# Reading an Antibody Interface with RimI

The starting design is an antibody Fv that sits against two helices and an adjoining loop of its target, ribosomal protein S18 acetylase RimI from Lactobacillaceae.

Target sequence: MIRNAKVTDADAIQKLNQAELGYDYAIEKTAANLKKLLSDAKHHLLLVFEDNATKKVVAYLHAELYEEIYFDPMYNILALAVSHSYQQQGIGTKLMGELEKRAISHGINEIRLNSGEQRIKAHQFYEKLGYITNKKQKRFGKKLI

Starting design: VH: QVQLQESGPGLVKPSETLSLTCTVSGFSVSNYHLHWVRQAPGKGLEWLGVIYTSGGTDYNTPFTSRLTISVDTSKNQFSLKLSSVTAADTAVYYCARRDAAALGHWGQGTLVTVSS VL: EIVLTQSPDFQSVTPKEKVTITCRASQSVGVRLHWYQQKPDQSPKLLIKHAVLLESGIPSRFSGSGSGTDFTLTINSLEAEDAATYYCQQSLISPWTFGQGTKLEIK

A model of the two together, with the target as the first chain:
């Protein structure tokens, strides 16, 4: 079943981030970030898929309110991860469907995301859901210390 | 103004290939996912398949071996080929453009009869 | 494949009455359920997208409700021009599927 994330989901989310997204972030820092994001429900939507039989969290989706002076507000997907052993069961599609429902109920008419060029399976997934790619971007960063 | 128009032969012999073209105006075929839907006389609507902006396709299960959807961006057209037709393939064929998750713009439809 | 079952198959209706048409999905489709109107010898016309969103140019007497498996199309104060066949359609899981249709006639 799909539900809002809880602070107690931090361990499952950390493992999903490591195994499926390739981020090796410490559990204590992950829990702290999750707690902070959950306290800001106006700007952050965090959904989990909980397997009814095992009660394990096997997938999650994180979207943020994305605002620019020159566009209507959107949701921007920051993460979507499904446990490898639960893939190919439509869980990612169900999470996206719930995101779309939440967007409509909040008056948000557009969902956008960036996906790394190498993530071919993810591109196919979003394309089948009707997402259109029409822009390429370079990622620039600078450490200040 | 967005418009879609189907064209092709109205009569096709059994075992031959049904070939239709959808000519569009008011948008580029390269910017939208494009669908084919058919309707047998007196029956409901049946989704045939889609071609994505990437050139990838998805086809309804009964048609995976017989159906080809393709795009010609230079002519702003997309097409349908359905091989090895039988009388069961007699239908009105519609081309349609996906707007977000739904089919917001449709052609007028063209009747194709499969008969000797 | 997701089966969509509409009810009723056919309804004869008096002008100015409220009409409801239901669509039930064999498994959840979230809000990816859309409604189309088809008049005789015409192509389908999108009325409602994402279960509840009225398409531009569609009269406000049309509305949609529901999510998951149970959906309703409502026509408040039916007009003679609303005589048509109505289809629900899901776009969550390939292959896309349509309901069998509901034909409305005016008494």
């Amino acid at each position: 079943m799909i539900r809002n994330a809880k602070v107690t989901d931090a361990d499952a989310i950390q493992k999903l981030n490591q195994a499926e997204l390739g981020y090796d972030y410490a559990i204590e820092k992950t829990a702290a970030n999750l707690k902070k994001l959950l306290s800001d429900a106006k700007h952050h939507l965090l959904l989990v898929f909980e397997d009814n039989a095992t009660k394990k969290v096997v997938a999650y989706l994180h979207a943020e309110l994305y605002e620019e002076i020159y566009f209507d507000p959107m949701y921007n997907i920051l993460a979507l991860a499904v446990s490898h052993s639960y893939q190919q069961q439509g869980i990612g599609t169900k999470l996206m469907g719930e995101l779309e429902k939440r967007a409509i109920s909040h008056g948000i008419n557009e969902i956008r995301l960036n996906s790394g060029e190498q993530r071919i399976k993810a591109h196919q997934f979003y394309e089948k859901l009707g997402y259109i790619t029409n822009k390429k971007q370079k990622r620039f960063g600078k450490k200040l210390i | 103004q967005v418009q879609l128009q189907e064209s092709g032969p109205g009569l096709v012999k059994p075992s031959e290939t049904l070939s239709l073209t959808c000519t569009v105006s008011g948008f580029s075929v390269s910017n939208y996912h494009l669908h084919w839907v058919r309707q047998a006389p007196g029956k409901g609507l049946e989704w045939l398949g889609v071609i994505y902006t990437s050139g990838g396709t998805d086809y309804n299960t009964p048609f995976t071996s017989r159906l080809t959807i393709s795009v010609d961006t230079s002519k702003n057209q997309f097409s349908l080929k359905l091989s090895s037709v039988t009388a069961a393939d007699t239908a009105v064929y519609y081309c349609a453009r996906r707007d977000a998750a739904a089919l917001g713009h449709w052609g007028q439809g063209t009747l194709v009869t499969v008969s000797s | 494949e997701i089966v969509l079952t509409q009810s009723p198959d056919f309804q004869s209706v008096t002008p100015k009455e409220k009409v409801t048409i239901t669509c039930r999905a064999s498994q959840s489709v979230g809000v990816r359920l859309h409604w189309y109107q088809q008049k005789p010898d015409q192509s389908p016309k999108l009325l409602i997208k994402h279960a509840v969103l009225l398409e531009s140019g569609i009269p406000s007497r049309f509305s949609g409700s529901g999510s998951g498996t149970d959906f309703t199309l409502t026509i408040n104060s039916l007009e003679a021009e609303d005589a048509a066949t109505y289809y629900c359609q899901q776009s969550l899981i390939s292959p896309w599927t349509f309901g069998q249709g509901t034909k409305l006639e005016i008494k």

Every structure here is modelled, and every verdict on binding is a prediction drawn from those models, not a measurement. HC and LC mark the antibody's heavy and light chains, each numbered sequentially; residues with neither label belong to the target.

HC His33 lies against Glu127, Gly130 and Ile132 and hydrogen-bonds to the backbone of Tyr131. Nearby, HC Tyr52 rests on Glu127 and Lys128, and HC Asp58 forms a salt bridge with that lysine. LC Val31 and LC Arg32 meet the helix around Glu100, while LC His50 and LC Leu53 cover Ile104. Each round is compared with the incumbent, the best design so far.

## Round 1: HC Tyr52 to Lys, HC Arg98 to Gln

What happens when lysine replaces HC Tyr52 and glutamine replaces HC Arg98?

Prediction: The pair is expected to be deleterious. In the incumbent, the tyrosine lies on Glu127 and Lys128, and the arginine on Gly130. The variant cannot be placed reliably, and neither mutation can be blamed alone.

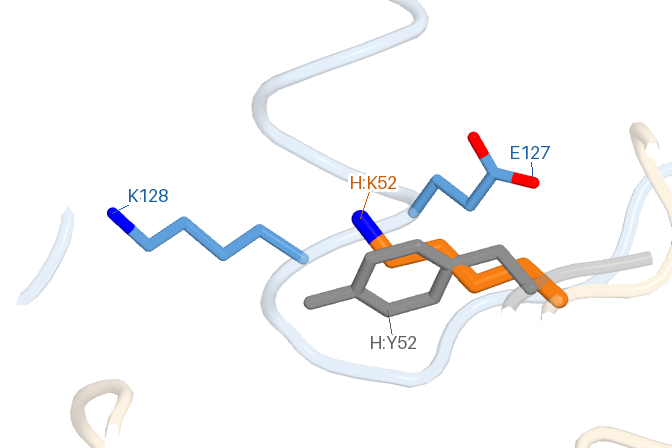
HC Tyr52 to Lys beside Glu127 and Lys128, with the old side chain gray, the new one orange and target residues blue. These views use one predicted model apiece and draw its polar contacts as dashes; the description keeps to bonds found in a majority of the models.

## Round 2: LC Val31 to Gln

How does a longer, polar glutamine fare in place of LC Val31?

Prediction: Modelled binding is reduced. This CDR-L1 valine nestles against Glu100, Lys101 and Ile104. Glutamine's contacts are uncertain, but a compact, nonpolar group plausibly fits better between the isoleucine and the carbon stems of its charged neighbours.

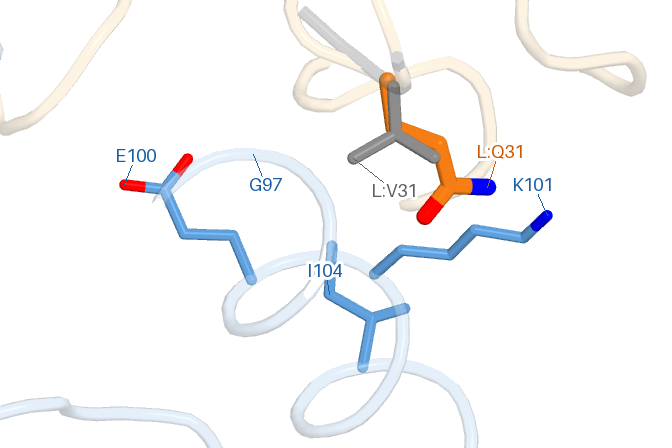
LC Val31 to Gln, with Gly97, Glu100, Lys101 and Ile104.

## Round 3: LC Arg32 to His, LC Leu53 to Val

Suppose LC Arg32 becomes histidine and LC Leu53 becomes valine. What follows?

Prediction: Together they are predicted to be deleterious. The arginine forms a salt bridge with Glu100 and a hydrogen bond to the Leu129 backbone; the leucine touches Ile104. Either shorter replacement might fall short of its partners, though no dependable structure shows this.

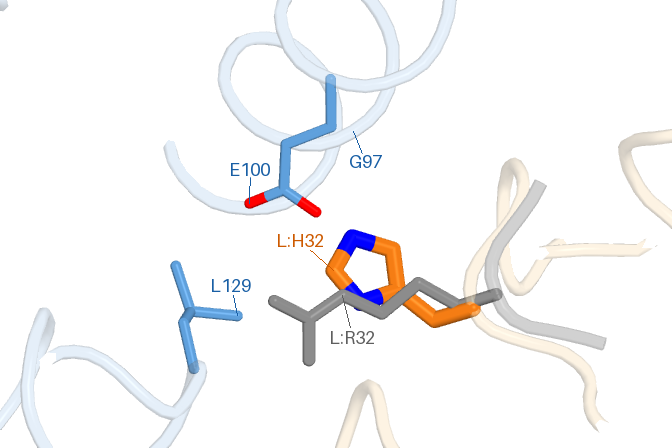
LC Arg32 to His near Gly97, Glu100 and Leu129.

## Round 4: HC His33 to Ser

Can serine stand in for HC His33 in CDR-H1?

Prediction: Computed binding is reduced. Histidine both covers the target surface around Gly130 and bonds to the Tyr131 backbone. Serine is probably too small to do both, although its placement is unresolved.

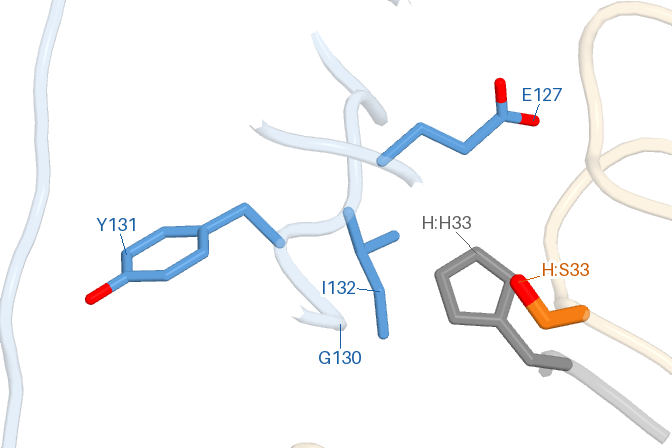
HC His33 to Ser among Glu127, Gly130, Tyr131 and Ile132.

## Round 5: LC Val31 to Glu

What does a negative charge do when glutamate replaces LC Val31?

Prediction: The mutation is expected to be deleterious. Valine's neighbours include Lys101, a possible partner for glutamate, but also Glu100 and the nonpolar Ile104. Without a trustworthy pose, repulsion and poorer packing remain inferences.

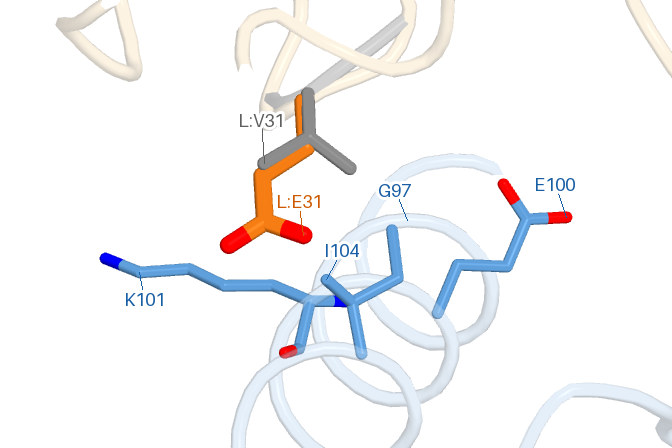
LC Val31 to Glu, overlaid on the earlier design's pose, with Gly97, Glu100, Lys101 and Ile104.

## Round 6: HC Tyr52 to Glu

And if glutamate replaces HC Tyr52, in CDR-H2?

Prediction: Modelled binding falls. The ring that rested on Glu127 and Lys128 is gone, and no clear arrangement emerges. Any attraction to the lysine may be outweighed by lost packing or by the like charge of Glu127.

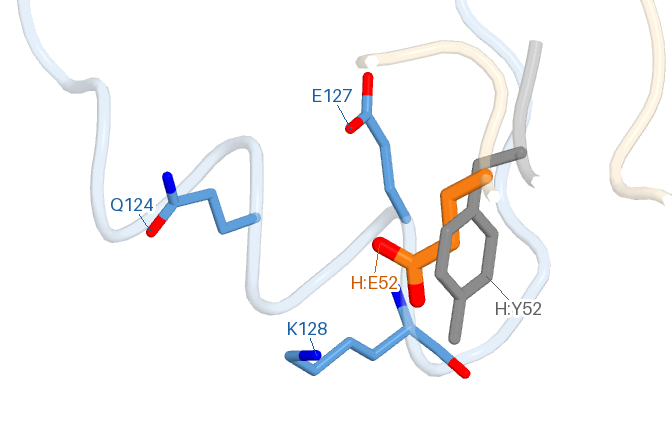
HC Tyr52 to Glu beside Gln124, Glu127 and Lys128.

## Round 7: HC Thr53 to Asn, LC Val31 to Ser

What comes of changing HC Thr53 to asparagine along with LC Val31 to serine?

Prediction: The combination is predicted to be deleterious. The threonine only grazes Glu127 and Ile132, whereas the valine sits against the helix. Losing valine is the likelier cause, given rounds 2 and 5, but the mutations are not separated and the new contacts are unknown.

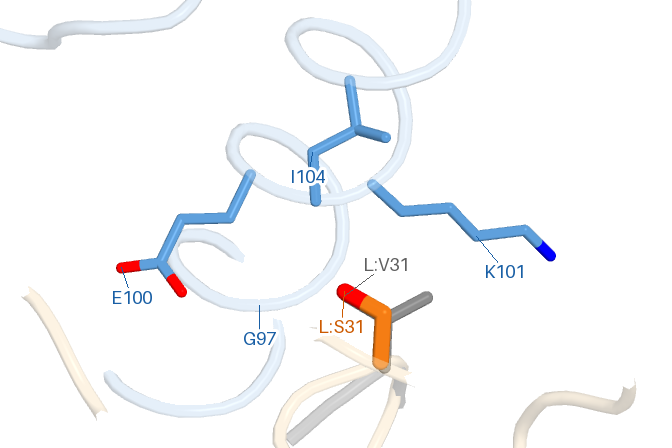
LC Val31 to Ser facing Gly97, Glu100, Lys101 and Ile104.

## Round 8: HC Ser54 to Gly, LC Arg32 to Glu

How does the interface respond to glycine at HC Ser54 and glutamate at LC Arg32?

Prediction: Expected binding is reduced. Serine hydrogen-bonds to Glu127, and glycine lacks its hydroxyl. Glutamate reverses the charge that paired with Glu100. Either could be costly, and the model settles on no convincing pose.

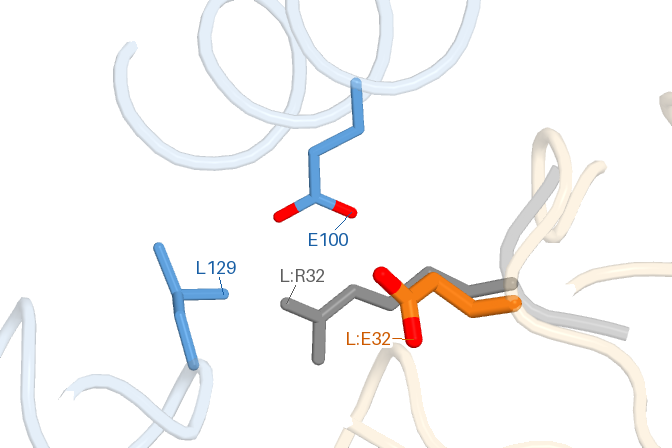
LC Arg32 to Glu, with Glu100 and Leu129.

## Round 9: HC Tyr52 to Arg, HC Arg98 to Gly

What if HC Tyr52 becomes arginine while HC Arg98 becomes glycine?

Prediction: This pair is computed to be deleterious. It removes both the ring on Glu127 and Lys128 and the side chain beside Gly130. The variant's placement is too uncertain to reveal which matters.

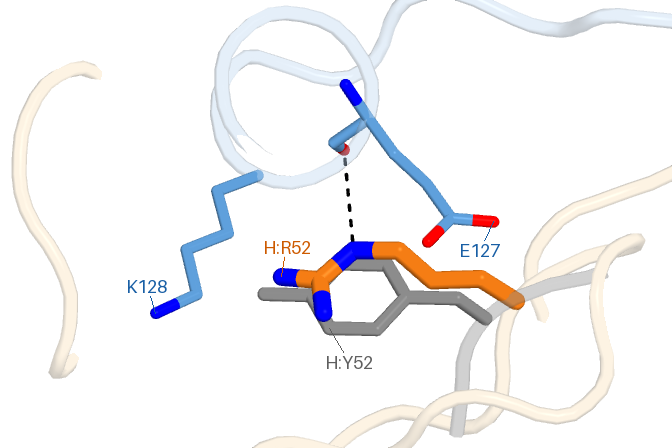
HC Tyr52 to Arg next to Glu127 and Lys128.

## Round 10: HC Tyr52 to Leu

How does nonpolar leucine do in place of HC Tyr52?

Prediction: Modelled binding is reduced, so the starting design remains the incumbent. Leucine's contacts cannot be assigned, but the result suggests that hydrophobicity alone is insufficient against Glu127 and Lys128.

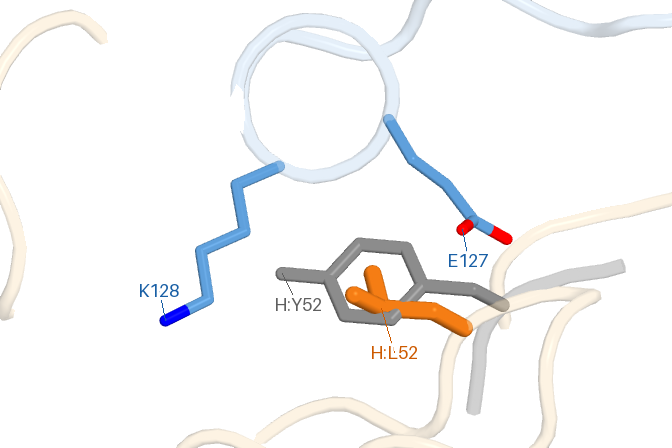
HC Tyr52 to Leu, with Glu127 and Lys128.

## Round 11: HC Tyr52 to Phe, HC Thr53 to Val

What is the effect of phenylalanine at HC Tyr52 together with valine at HC Thr53?

Prediction: The pair is predicted to be beneficial, and both mutations enter the incumbent. Phenylalanine keeps the contact with Glu127 and Lys128, while valine settles against Ile132, which threonine only brushed. Each gives up a hydroxyl while roughly preserving shape. A retained ring and better nonpolar packing could explain the gain, but neither mutation is tested alone.

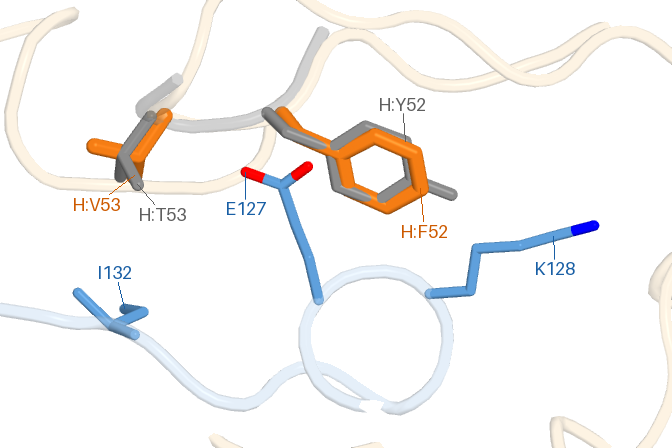
HC Tyr52 to Phe and HC Thr53 to Val, with Glu127, Lys128 and Ile132.

## Round 12: LC Gly30 to Phe

What happens when a bulky phenylalanine replaces LC Gly30 in CDR-L1?

Prediction: Computed binding is greatly improved, and the mutation is kept. Glycine makes no lasting contact, whereas phenylalanine reaches Ile2, Lys94, Gly97 and Glu98. Because Gly97 has no side chain, it probably leaves a hollow on the helix that the ring can fill.

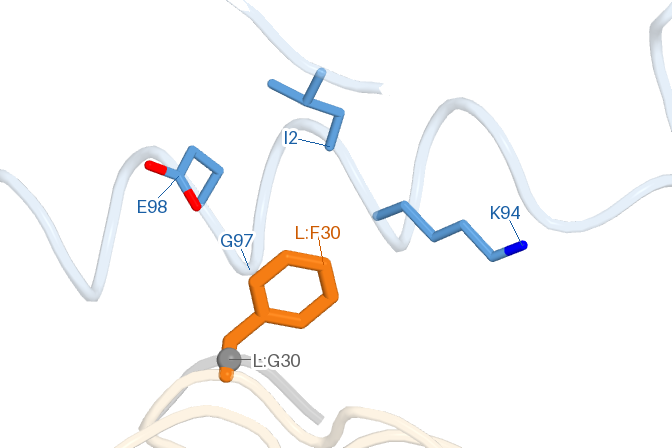
LC Gly30 to Phe among Ile2, Lys94, Gly97 and Glu98.

## Round 13: HC Arg98 to Gln

How does glutamine at HC Arg98, in CDR-H3, fare as a single mutation?

Prediction: It is expected to be beneficial and joins the incumbent. Contact with Gly130 becomes fainter, yet HC His33 gains a hydrogen bond to the Glu127 backbone, so the benefit may be indirect. This mutation was also part of the deleterious pair in round 1. That casts suspicion on the accompanying lysine, although the rest of the design has since changed.

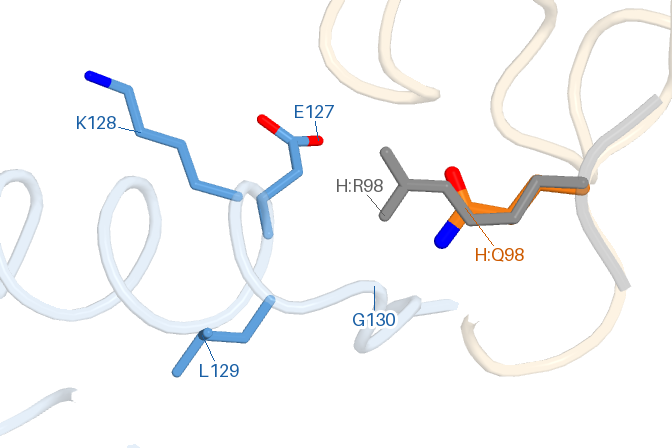
HC Arg98 to Gln near Glu127, Lys128, Leu129 and Gly130.

## Round 14: LC Ile93 to Val

What does trimming LC Ile93 to valine do in CDR-L3?

Prediction: Modelled binding is essentially unchanged, and the incumbent keeps isoleucine. That residue has no persistent contact, and valine merely skims Thr93. The bond from HC His33 to the Glu127 backbone disappears without evident cost, which cautions against using it alone to explain round 13.

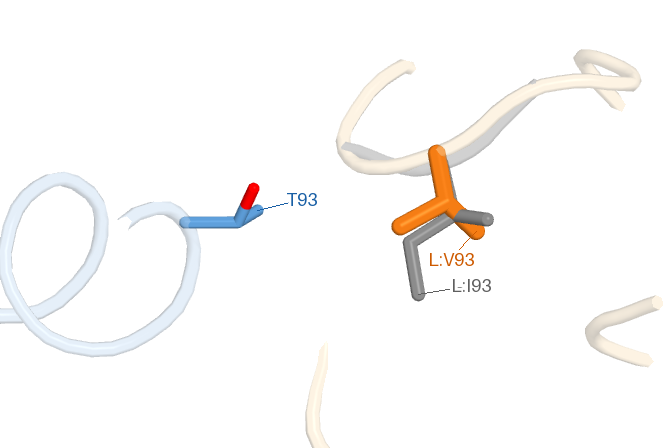
LC Ile93 to Val beside Thr93.

## Round 15: HC Ser54 to Lys

What does a positive charge bring when lysine replaces HC Ser54?

Prediction: The mutation is computed to be deleterious, so serine stays. The backbone hydrogen bond to Glu127 survives, but serine's side-chain bond gives way to simple packing, with no salt bridge. A well-placed hydroxyl seems more useful here than an opposite charge.

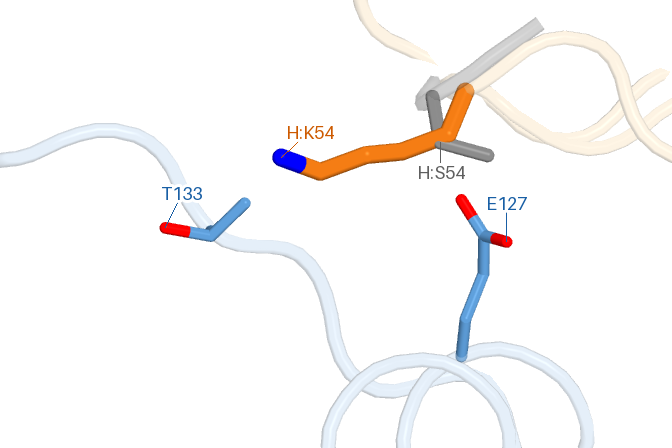
HC Ser54 to Lys, with Glu127 and Thr133.

## What does this target want?

The best design carries HC Tyr52 to Phe, HC Thr53 to Val, HC Arg98 to Gln and LC Gly30 to Phe. Its predicted binding is greatly improved over the start, and its interface is modelled with confidence.

Final design: VH: QVQLQESGPGLVKPSETLSLTCTVSGFSVSNYHLHWVRQAPGKGLEWLGVIFVSGGTDYNTPFTSRLTISVDTSKNQFSLKLSSVTAADTAVYYCARQDAAALGHWGQGTLVTVSS VL: EIVLTQSPDFQSVTPKEKVTITCRASQSVFVRLHWYQQKPDQSPKLLIKHAVLLESGIPSRFSGSGSGTDFTLTINSLEAEDAATYYCQQSLISPWTFGQGTKLEIK

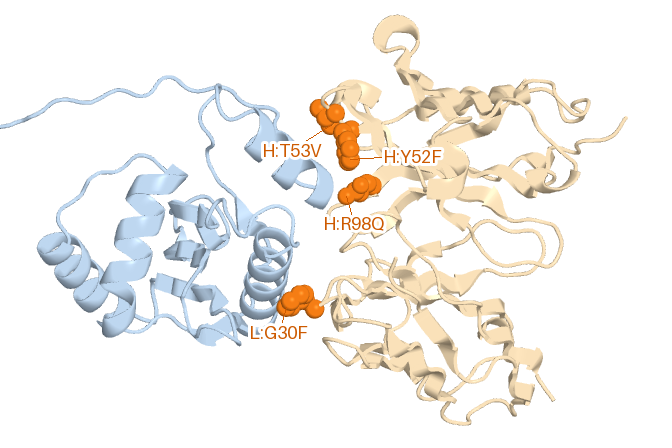
The final complex, with the target pale blue, the binder pale orange and the mutated side chains as orange spheres.

On the light chain, the predictions favor a large nonpolar group such as LC Phe30 over Gly97, compact LC Val31 against Ile104, and positive LC Arg32 paired with Glu100, though that arginine is only varied alongside other mutations.

On the heavy chain, they favor HC His33 bonding to the target backbone, aromatic HC Phe52 across Glu127 and Lys128 together with nonpolar HC Val53 on Ile132, the small hydroxyl of HC Ser54 at Glu127, and neutral HC Gln98.

They disfavor polar or charged replacements for LC Val31, loss of the ring at HC position 33 or 52, and charges added merely because an opposite charge lies nearby.